# Editing a minibinder against UDP-glycosyltransferase 71A15-like

The target is UDP-glycosyltransferase 71A15-like from Prunus, possibly a single domain of it: MRRLVFIPGPGIGHLLSTVEIAKQLAARDHQLFITFLIMKLPFDQLFTNTDASISRRINFINLPEAHVDTQNTGPSSFFKTFVENHKTHVRAAVSESSIQSESNQARLAGLVVDMFCTTMIDVADEFGVPSYVFFTSNAGVSRSCSTSKRFETSMARTRLS

The starting design is a 63-residue minibinder: SEGEEYIYILAISRHGDNVVRIYARYVETEDGIVITAYYDEDGNELSLSEVLDKYLEFLRENN

The two are predicted to dock like this:
């Protein structure tokens, strides 16, 4: 049995889109356990799963809040700094015995990080596990994410028939 | 094609395994980004099911 730790982009839209992907992964692999580490945006409520259709092999952890000094952080740097300031909370969560599962059913098999949260690859390295970058639709979520995605897309174009 | 933009989904292994790229075609809406298609590195279109199977394959190979 294997555990993946998912770190979706901040905000409910990224979370819900990624949850739909996780449900499909769990349906395809019954040995897969998934733990979400949720970065809560300022003024949002904590996430509580009320959807009974979500597999019991998928669980959710709300990370402690991380502060960004908005007086000294420009708008273009806010999202990057916000994600970076959660790194210590991500590290602490991954170190928990329930995620490490060394004496349990599920072994930590990797971290799956949102394309805009790649600073969390450092955490995967610290625990000696693979990291995977995954991107989902986020319609109706923060517009600050789209600029970075466009830049990376322009670098990775492929030929279509 | 006209109006199409692409992003890529990158599988990165920190233990020296091969990096495999899956490309996502998307459109930008007022509400954000909507992915409309996936492609492998050779340009073949993949269903979401095939993308997820590739991710699971990488997981098994890296563990």
């Amino acid at each position: 049995m294997r555990r993946l730790v998912f770190i979706p982009g901040p905000g409910i839209g990224h979370l819900l889109s990624t949850v739909e992907i996780a449900k499909q992964l769990a349906a395809r692999d019954h040995q897969l356990f998934i733990t979400f580490l949720i970065m809560k945006l300022p003024f949002d409520q904590l996430f509580t799963n009320t959807d009974a259709s979500i597999s019991r092999r998928i669980n959710f952890i709300n990370l402690p809040e991380a502060h960004v000094d908005t007086q000294n952080t420009g708008p273009s740097s806010f999202f990057k700094t916000f994600v970076e300031n959660h790194k210590t909370h991500v590290r602490a969560a991954v170190s928990e015995s329930s995620i490490q599962s060394e004496s349990n059913q599920a072994r930590l098999a990797g971290l799956v990080v949102d394309m805009f949260c790649t600073t969390m690859i450092d955490v995967a390295d610290e625990f000696g596990v693979p990291s995977y970058v995954f991107f989902t639709s986020n319609a109706g979520v923060s517009r600050s994410c789209s600029t970075s995605k466009r830049f990376e897309t322009s670098m990775a174009r492929t030929r279509l028939s | 094609s006209e109006g199409e933009e692409y992003i890529y989904i990158l599988a990165i292994s920190r233990h020296g395994d091969n990096v495999v790229r899956i490309y996502a075609r998307y459109v930008e809406t007022e509400d954000g980004i909507v992915i409309t298609a996936y492609y492998d590195e050779d340009g073949n279109e993949l269903s979401l099911s095939e993308v997820l199977d590739k991710y699971l394959e990488f997981l098994r190979e890296n563990n």

The binder's first strand lies along the target's strand around Val133, while its helix faces the target's Leu25, Arg28, Asp29, Tyr132 and Phe134. Each step edits the best design so far, called the parent. All structures and binding effects described here are computed, and none has been measured.

## Tyr26 to His, Val34 to Asn, Leu52 to Arg

The binder's Tyr26 has no steady contact, Val34 grazes the target's Ser137 and Ala139, and Leu52 packs against the target's Gln24, Leu25 and Arg28. The combined change is predicted to hurt binding badly. No reliable pose emerges. Placing a positive charge beside the target's Arg28 is one plausible cause.

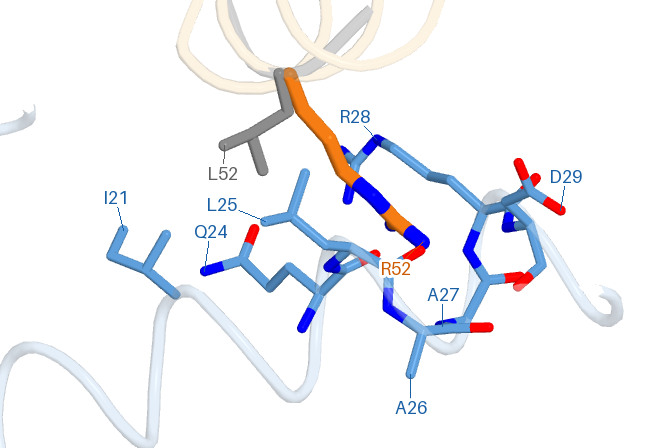
Leu52 to Arg, overlaid on the parent's pose near the target's Gln24, Leu25 and Arg28, with the old side chain gray, the new one orange and target residues blue. Throughout, dashed lines are the polar contacts of just the one model drawn; only those that persist from model to model count as bonds in the text.

## Tyr8 to Asp, Ile12 to Val, Ser13 to Ala

In the first strand, Tyr8 rests on the target's Ala156, while Ile12 and Ser13 only brush the region around its Ser131. With these edits, the binder is predicted to grip the target better. The pose shifts: Asp8 forms a salt bridge with the target's Arg157, Val12 meets its Val133 and Leu160, and Ala13 packs on its Tyr132. Backbone hydrogen bonds now join binder residues 10, 12 and 14 to the target, suggesting better strand pairing, though no edit can be credited alone. This design becomes the parent.

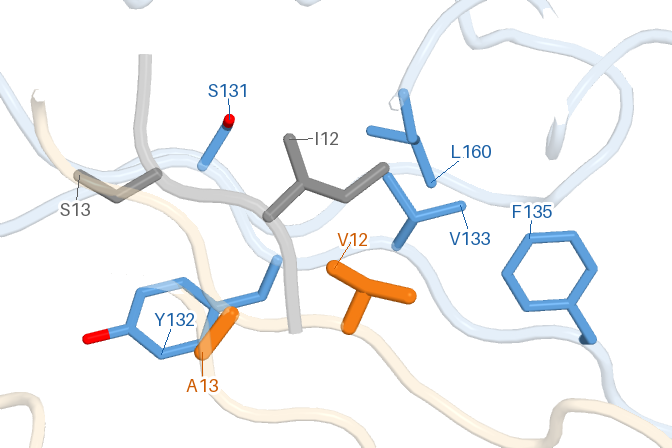
Ile12 to Val and Ser13 to Ala, with the old binder overlaid on the new pose, near the target's Tyr132, Val133 and Leu160.

## Leu56 to Glu

Leu56, in the helix, lies against the target's Leu25, Arg28 and Asp29. After this edit, the modelled binder engages the target far less readily. Its placement becomes uncertain, probably because glutamate puts a negative charge beside Asp29 and offers Leu25 little nonpolar surface.

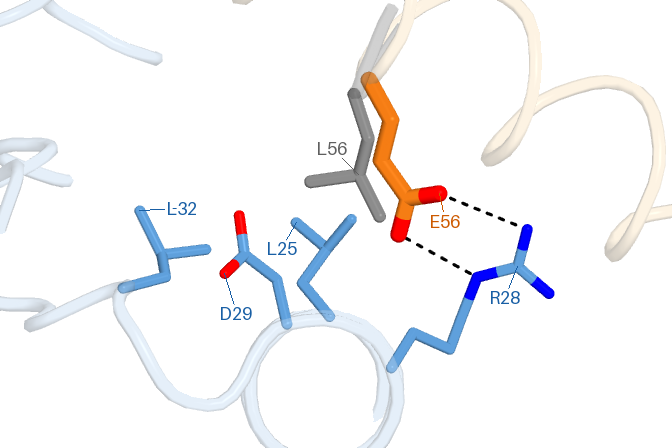
Leu56 to Glu beside the target's Leu25, Arg28 and Asp29.

## Ala11 to Arg, Leu48 to Asp, Arg60 to Glu

Ala11 lightly touches the target's Val133 and Phe135, and Leu48 its Gln24. Arg60 pairs with the target's Asp29, close to its Arg2. The change greatly harms predicted binding. Arg11 reaches the target's Phe134 and the backbone of Phe135, but neither new acid finds a steady partner. Losing the Asp29 salt bridge may contribute.

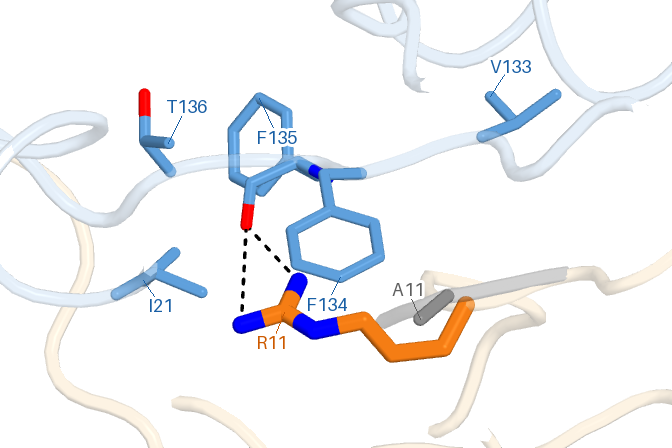
Ala11 to Arg near the target's Val133, Phe134 and Phe135.

## Val12 to Ile, Leu56 to Gln, Leu59 to Phe

Val12 contacts the target's Val133 and Leu160, Leu56 its Leu25, Arg28 and Asp29, and Leu59 its Arg2, Leu4 and Ala109. With these edits, the binder is expected to hold the target less well. The pose moves, and Phe59 keeps the same partners, but Ile12 leaves Leu160 and Gln56 retains only Arg28, adding a hydrogen bond. Reduced nonpolar packing, or the accompanying loss of Arg60's salt bridge, could be responsible.

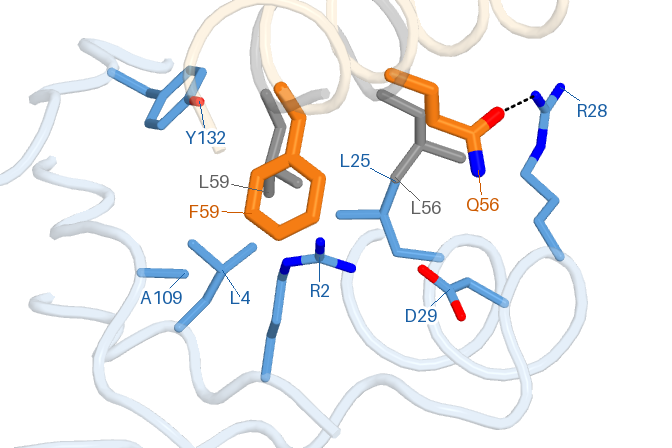
Leu59 to Phe and Leu56 to Gln near the target's Leu4, Leu25, Arg28 and Ala109.

## Tyr26 to Phe, Glu28 to Gln, Leu52 to Ala

Tyr26 grazes the target's Phe135, the binder's Glu28 pairs with the target's Arg150, and Leu52 covers the patch around its Leu25. So edited, the binder is predicted to bind much less readily. No dependable pose remains. Removing a salt bridge and shortening a well-packed leucine could each explain this.

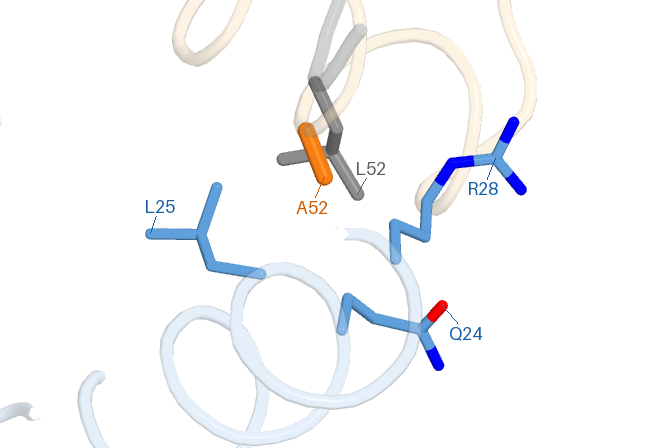
Leu52 to Ala facing the target's Gln24, Leu25 and Arg28.

## Tyr26 to Arg, Gly32 to Arg, Phe58 to Tyr

Tyr26 skims the target's Phe135, the loop residue Gly32 skims its Gly140 and Val141, and Phe58 packs on its Pro130 and Tyr132. This change is computed to hurt binding severely. The binder has no convincing placement, so contacts cannot identify the cause, although replacing a loop glycine can strain a turn.

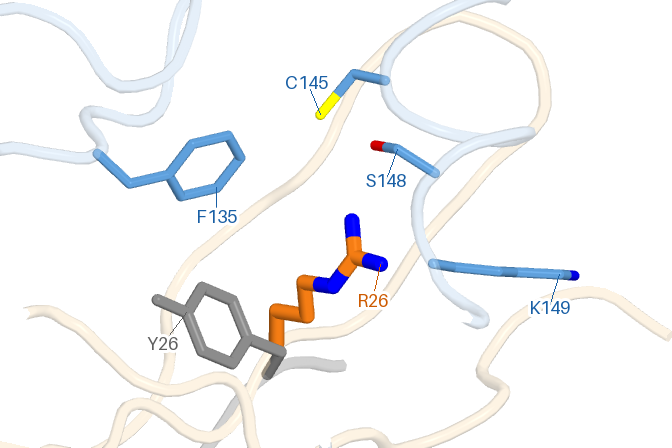
Tyr26 to Arg near the target's Phe135, Ser148 and Lys149.

## Leu10 to Ala, Tyr55 to Phe, Leu56 to Tyr

Leu10 bonds to the target's Phe135 through the backbone, Tyr55 rests on its Tyr132, and Leu56 lies on its Leu25, Arg28 and Asp29. With these edits, the predicted grip is about the same. Ala10 preserves the backbone bond, Phe55 additionally reaches the target's Phe134, and Tyr56 hydrogen-bonds to Asp29, which Arg60 releases. Gains and losses may cancel, and the parent is retained.

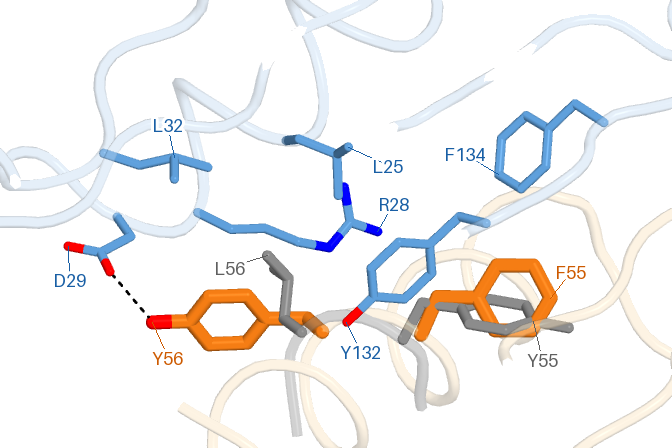
Leu56 to Tyr and Tyr55 to Phe near the target's Asp29, Tyr132 and Phe134.

## Ala11 to Arg, Gly32 to Ala, Tyr55 to Lys

Ala11 and Gly32 touch the target only lightly, while Tyr55 packs on its Tyr132. The edited binder is expected to bind far less readily. The pose is unresolved. Lysine probably suits this aromatic surface poorly, but Arg11 and the loss of Gly32 have each appeared in another unfavorable combination.

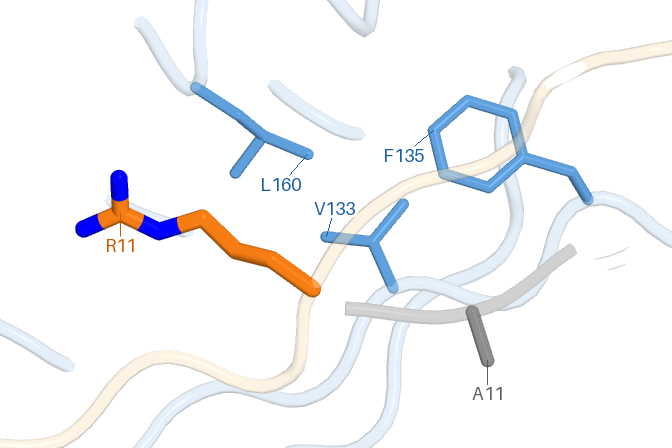
Ala11 to Arg, overlaid on the parent's pose, near the target's Val133, Phe135 and Leu160.

## Thr29 to Val, Tyr55 to His, Arg60 to Lys

The binder's Thr29 brushes the target's Arg143, Tyr55 meets its Tyr132, and Arg60 pairs with its Asp29. The change sharply weakens predicted binding. In a shifted pose, Val29 grazes the target's Ala139, His55 contacts its Tyr132 and Phe134, and Lys60 forms no salt bridge. That loss, or histidine's polarity against the aromatic rings, may matter.

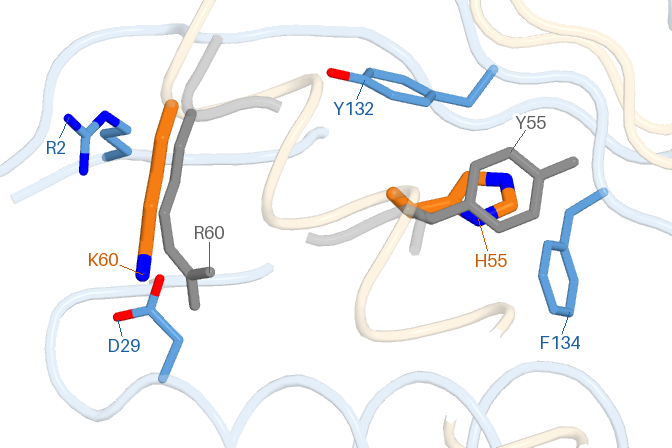
Arg60 to Lys and Tyr55 to His near the target's Arg2, Asp29, Tyr132 and Phe134.

## Arg14 to Phe

Arg14 makes a salt bridge with the target's Asp125 and a backbone hydrogen bond with its Ser131. With phenylalanine here, the modelled binder grips the target worse. Phe14 keeps the backbone bond and packs on the target's Ser131 and Arg159, but cannot pair with Asp125. The pose shifts and binder residues 8, 10 and 12 lose contacts, suggesting that the salt bridge positions the whole strand.

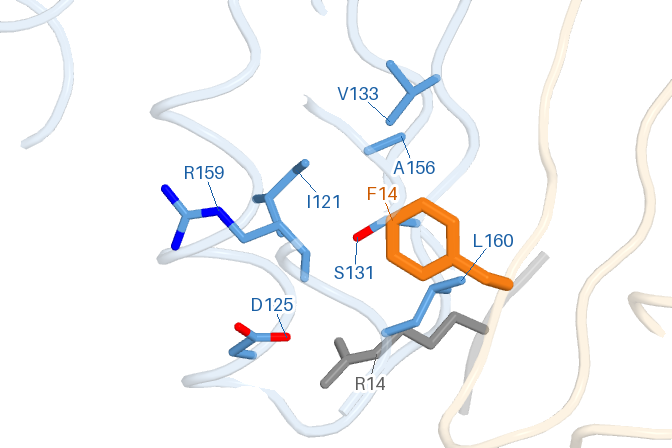
Arg14 to Phe near the target's Asp125, Ser131 and Arg159.

## His15 to Phe

His15 rests on the target's loop at Val129 and Pro130. After the edit, the binder is predicted to bind much as before. The pose shifts, and Phe15 covers the same loop plus the target's Gly128. Either ring apparently serves here, and the parent stays.

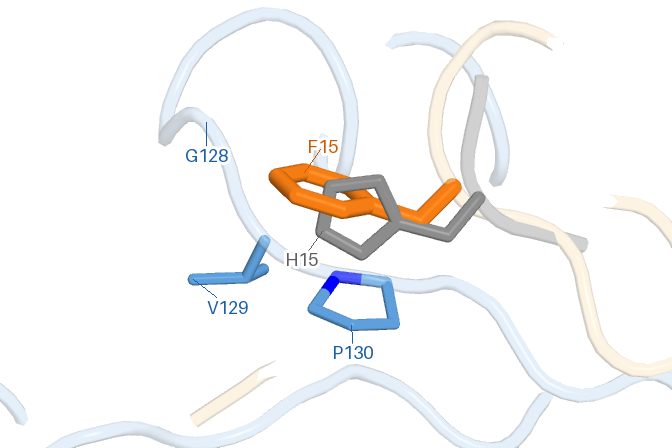
His15 to Phe against the target's Gly128, Val129 and Pro130.

## Arg14 to Leu

The parent's Arg14 ties the first strand to the target's Asp125 and Ser131. The leucine change is predicted to hurt binding greatly. Leu14 loses both links and merely grazes the target's Pro130 and Leu160, while the shifted binder also loses Asp8's salt bridge and Leu10's backbone bond. Leucine seems to compensate for the missing charge even less than phenylalanine does.

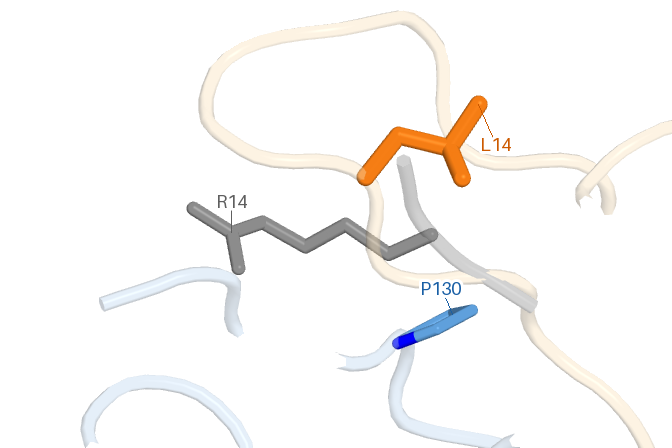
Arg14 to Leu, with the old binder overlaid on the new pose, near the target's Pro130.

## Arg14 to Val

This step again replaces the binder's partner for the target's Asp125. With valine, the computed grip is far worse. No trustworthy pose is found. Valine generally favors strands, but that apparently cannot replace arginine's reach and charge.

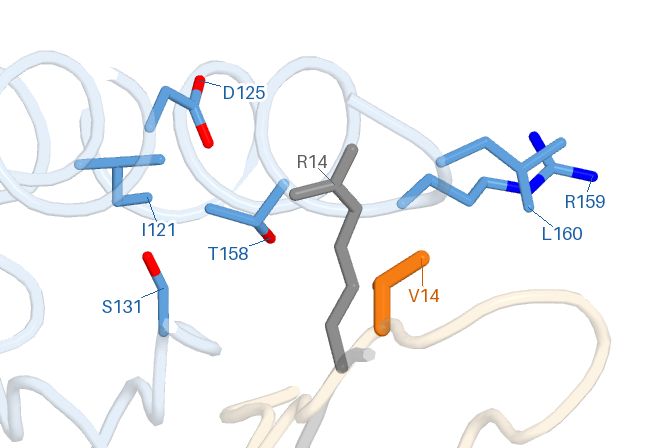
Arg14 to Val near the target's Ile121, Asp125 and Ser131.

## Asn62 to Asp

Asn62, at the end of the helix, just touches the target's Pro130. The edited binder is expected to bind much less readily. Its position on the target becomes uncertain, an effect that so slight a contact does not explain.

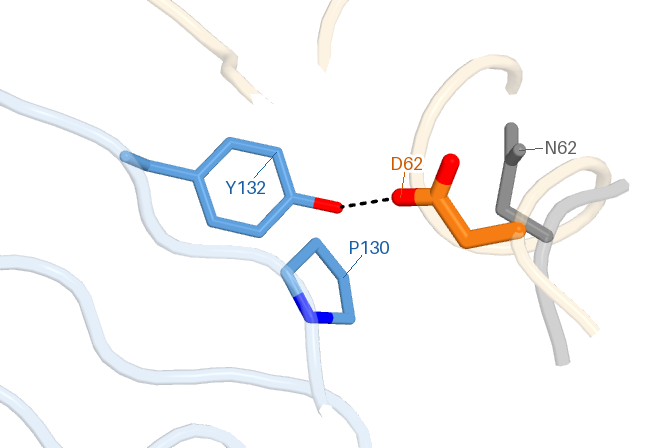
Asn62 to Asp near the target's Pro130 and Tyr132.

## Tyr55 to Leu

Tyr55 packs from the helix onto the target's Tyr132. The change is predicted to help binding greatly. Leu55 packs on the target's Phe134 instead. Phe55 and His55 also reached that ring, in combinations that brought no gain, so the benefit probably lies in leucine's compact, nonpolar shape as well as the contact. This design becomes the parent.

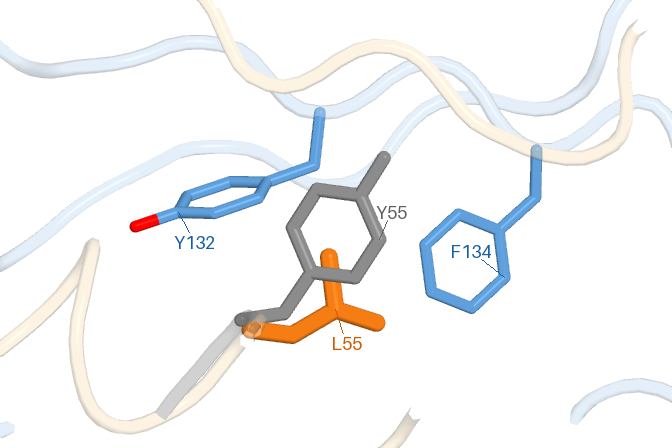
Tyr55 to Leu beside the target's Tyr132 and Phe134.

## Leu59 to Ile

Leu59 packs on the target's Arg2, Leu4 and Ala109, and its backbone hydrogen-bonds to the target's Tyr132. With isoleucine, the binder is predicted to grip less well. Ile59 packs on Leu4 and Tyr132 but loses the other contacts and the hydrogen bond. Branching nearer the backbone probably fits this site less closely.

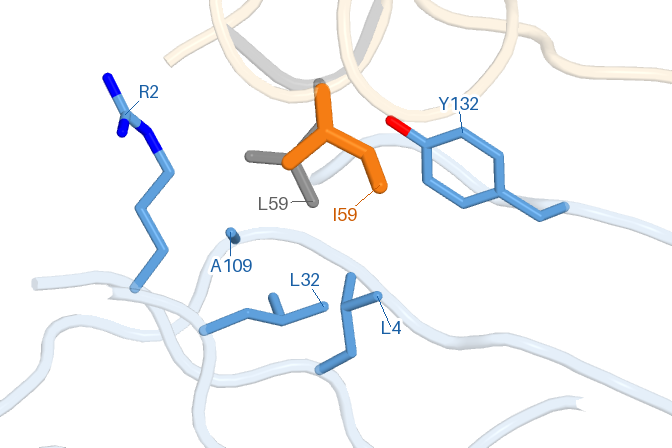
Leu59 to Ile among the target's Arg2, Leu4, Ala109 and Tyr132.

## Asn63 to Gln

The terminal Asn63 packs on the target's Ala109 and hydrogen-bonds to its backbone. After the edit, the modelled binder engages the target less readily. Gln63 lies against the target's Arg2 instead, its extra length probably spoiling the hydrogen bond. A new salt bridge from the binder's Glu28 to the target's Arg143 does not compensate.

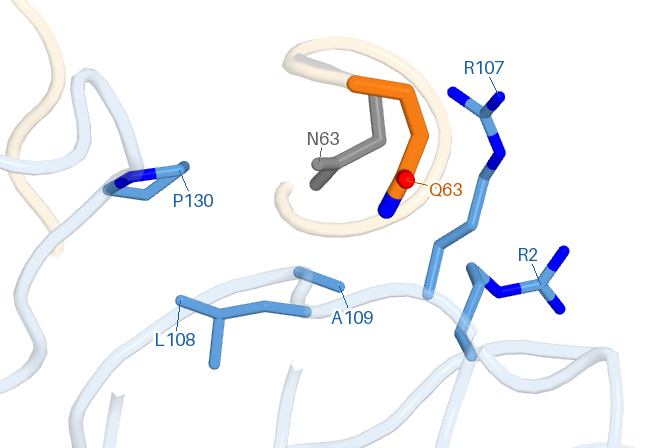
Asn63 to Gln near the target's Arg2 and Ala109.

## The final design and what the predictions favor

The best design carries Tyr8 to Asp, Ile12 to Val, Ser13 to Ala and Tyr55 to Leu: SEGEEYIDILAVARHGDNVVRIYARYVETEDGIVITAYYDEDGNELSLSEVLDKLLEFLRENN

Its interface is modelled with confidence, and its predicted binding is far better than that of the starting design.

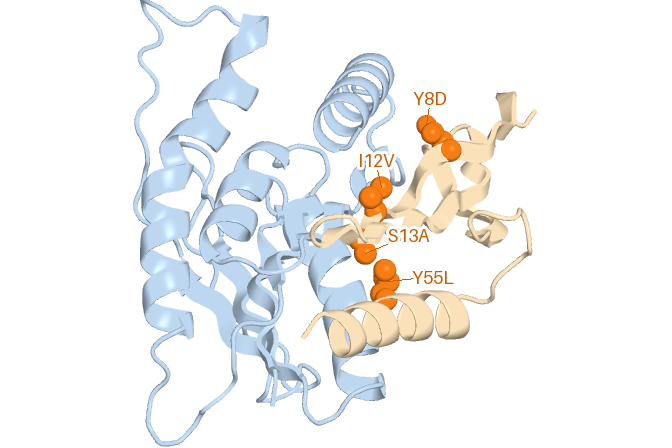
The final complex, with the target pale blue, the binder pale orange and side chains that differ from the start as orange spheres.

The predictions favor a binder strand paired with the target's Ser131, Val133 and Phe135, with a salt bridge at each end. Arg14, facing the target's Asp125, is the best-supported requirement, since every nonpolar replacement tested lowers predicted binding. Asp8, facing the target's Arg157, and the small Val12 and Ala13 are supported only as a group. Position 15 accepts either histidine or phenylalanine.

On the helix, the predictions favor Leu55 against the target's Phe134, Leu59 against its Leu4 and Ala109, and an uncharged, bulky residue at 56 beside its Leu25 and Asp29. Just beyond the helix, Asn63 suits the backbone of Ala109. Leu52, Arg60 and the binder's Glu28 and Gly32 seem worth keeping, although they were edited only in combinations. The predictions argue against acids at 56 and 62, isoleucine at 59, glutamine at 63 and, less certainly, arginine at 11 and lysine or histidine at 55.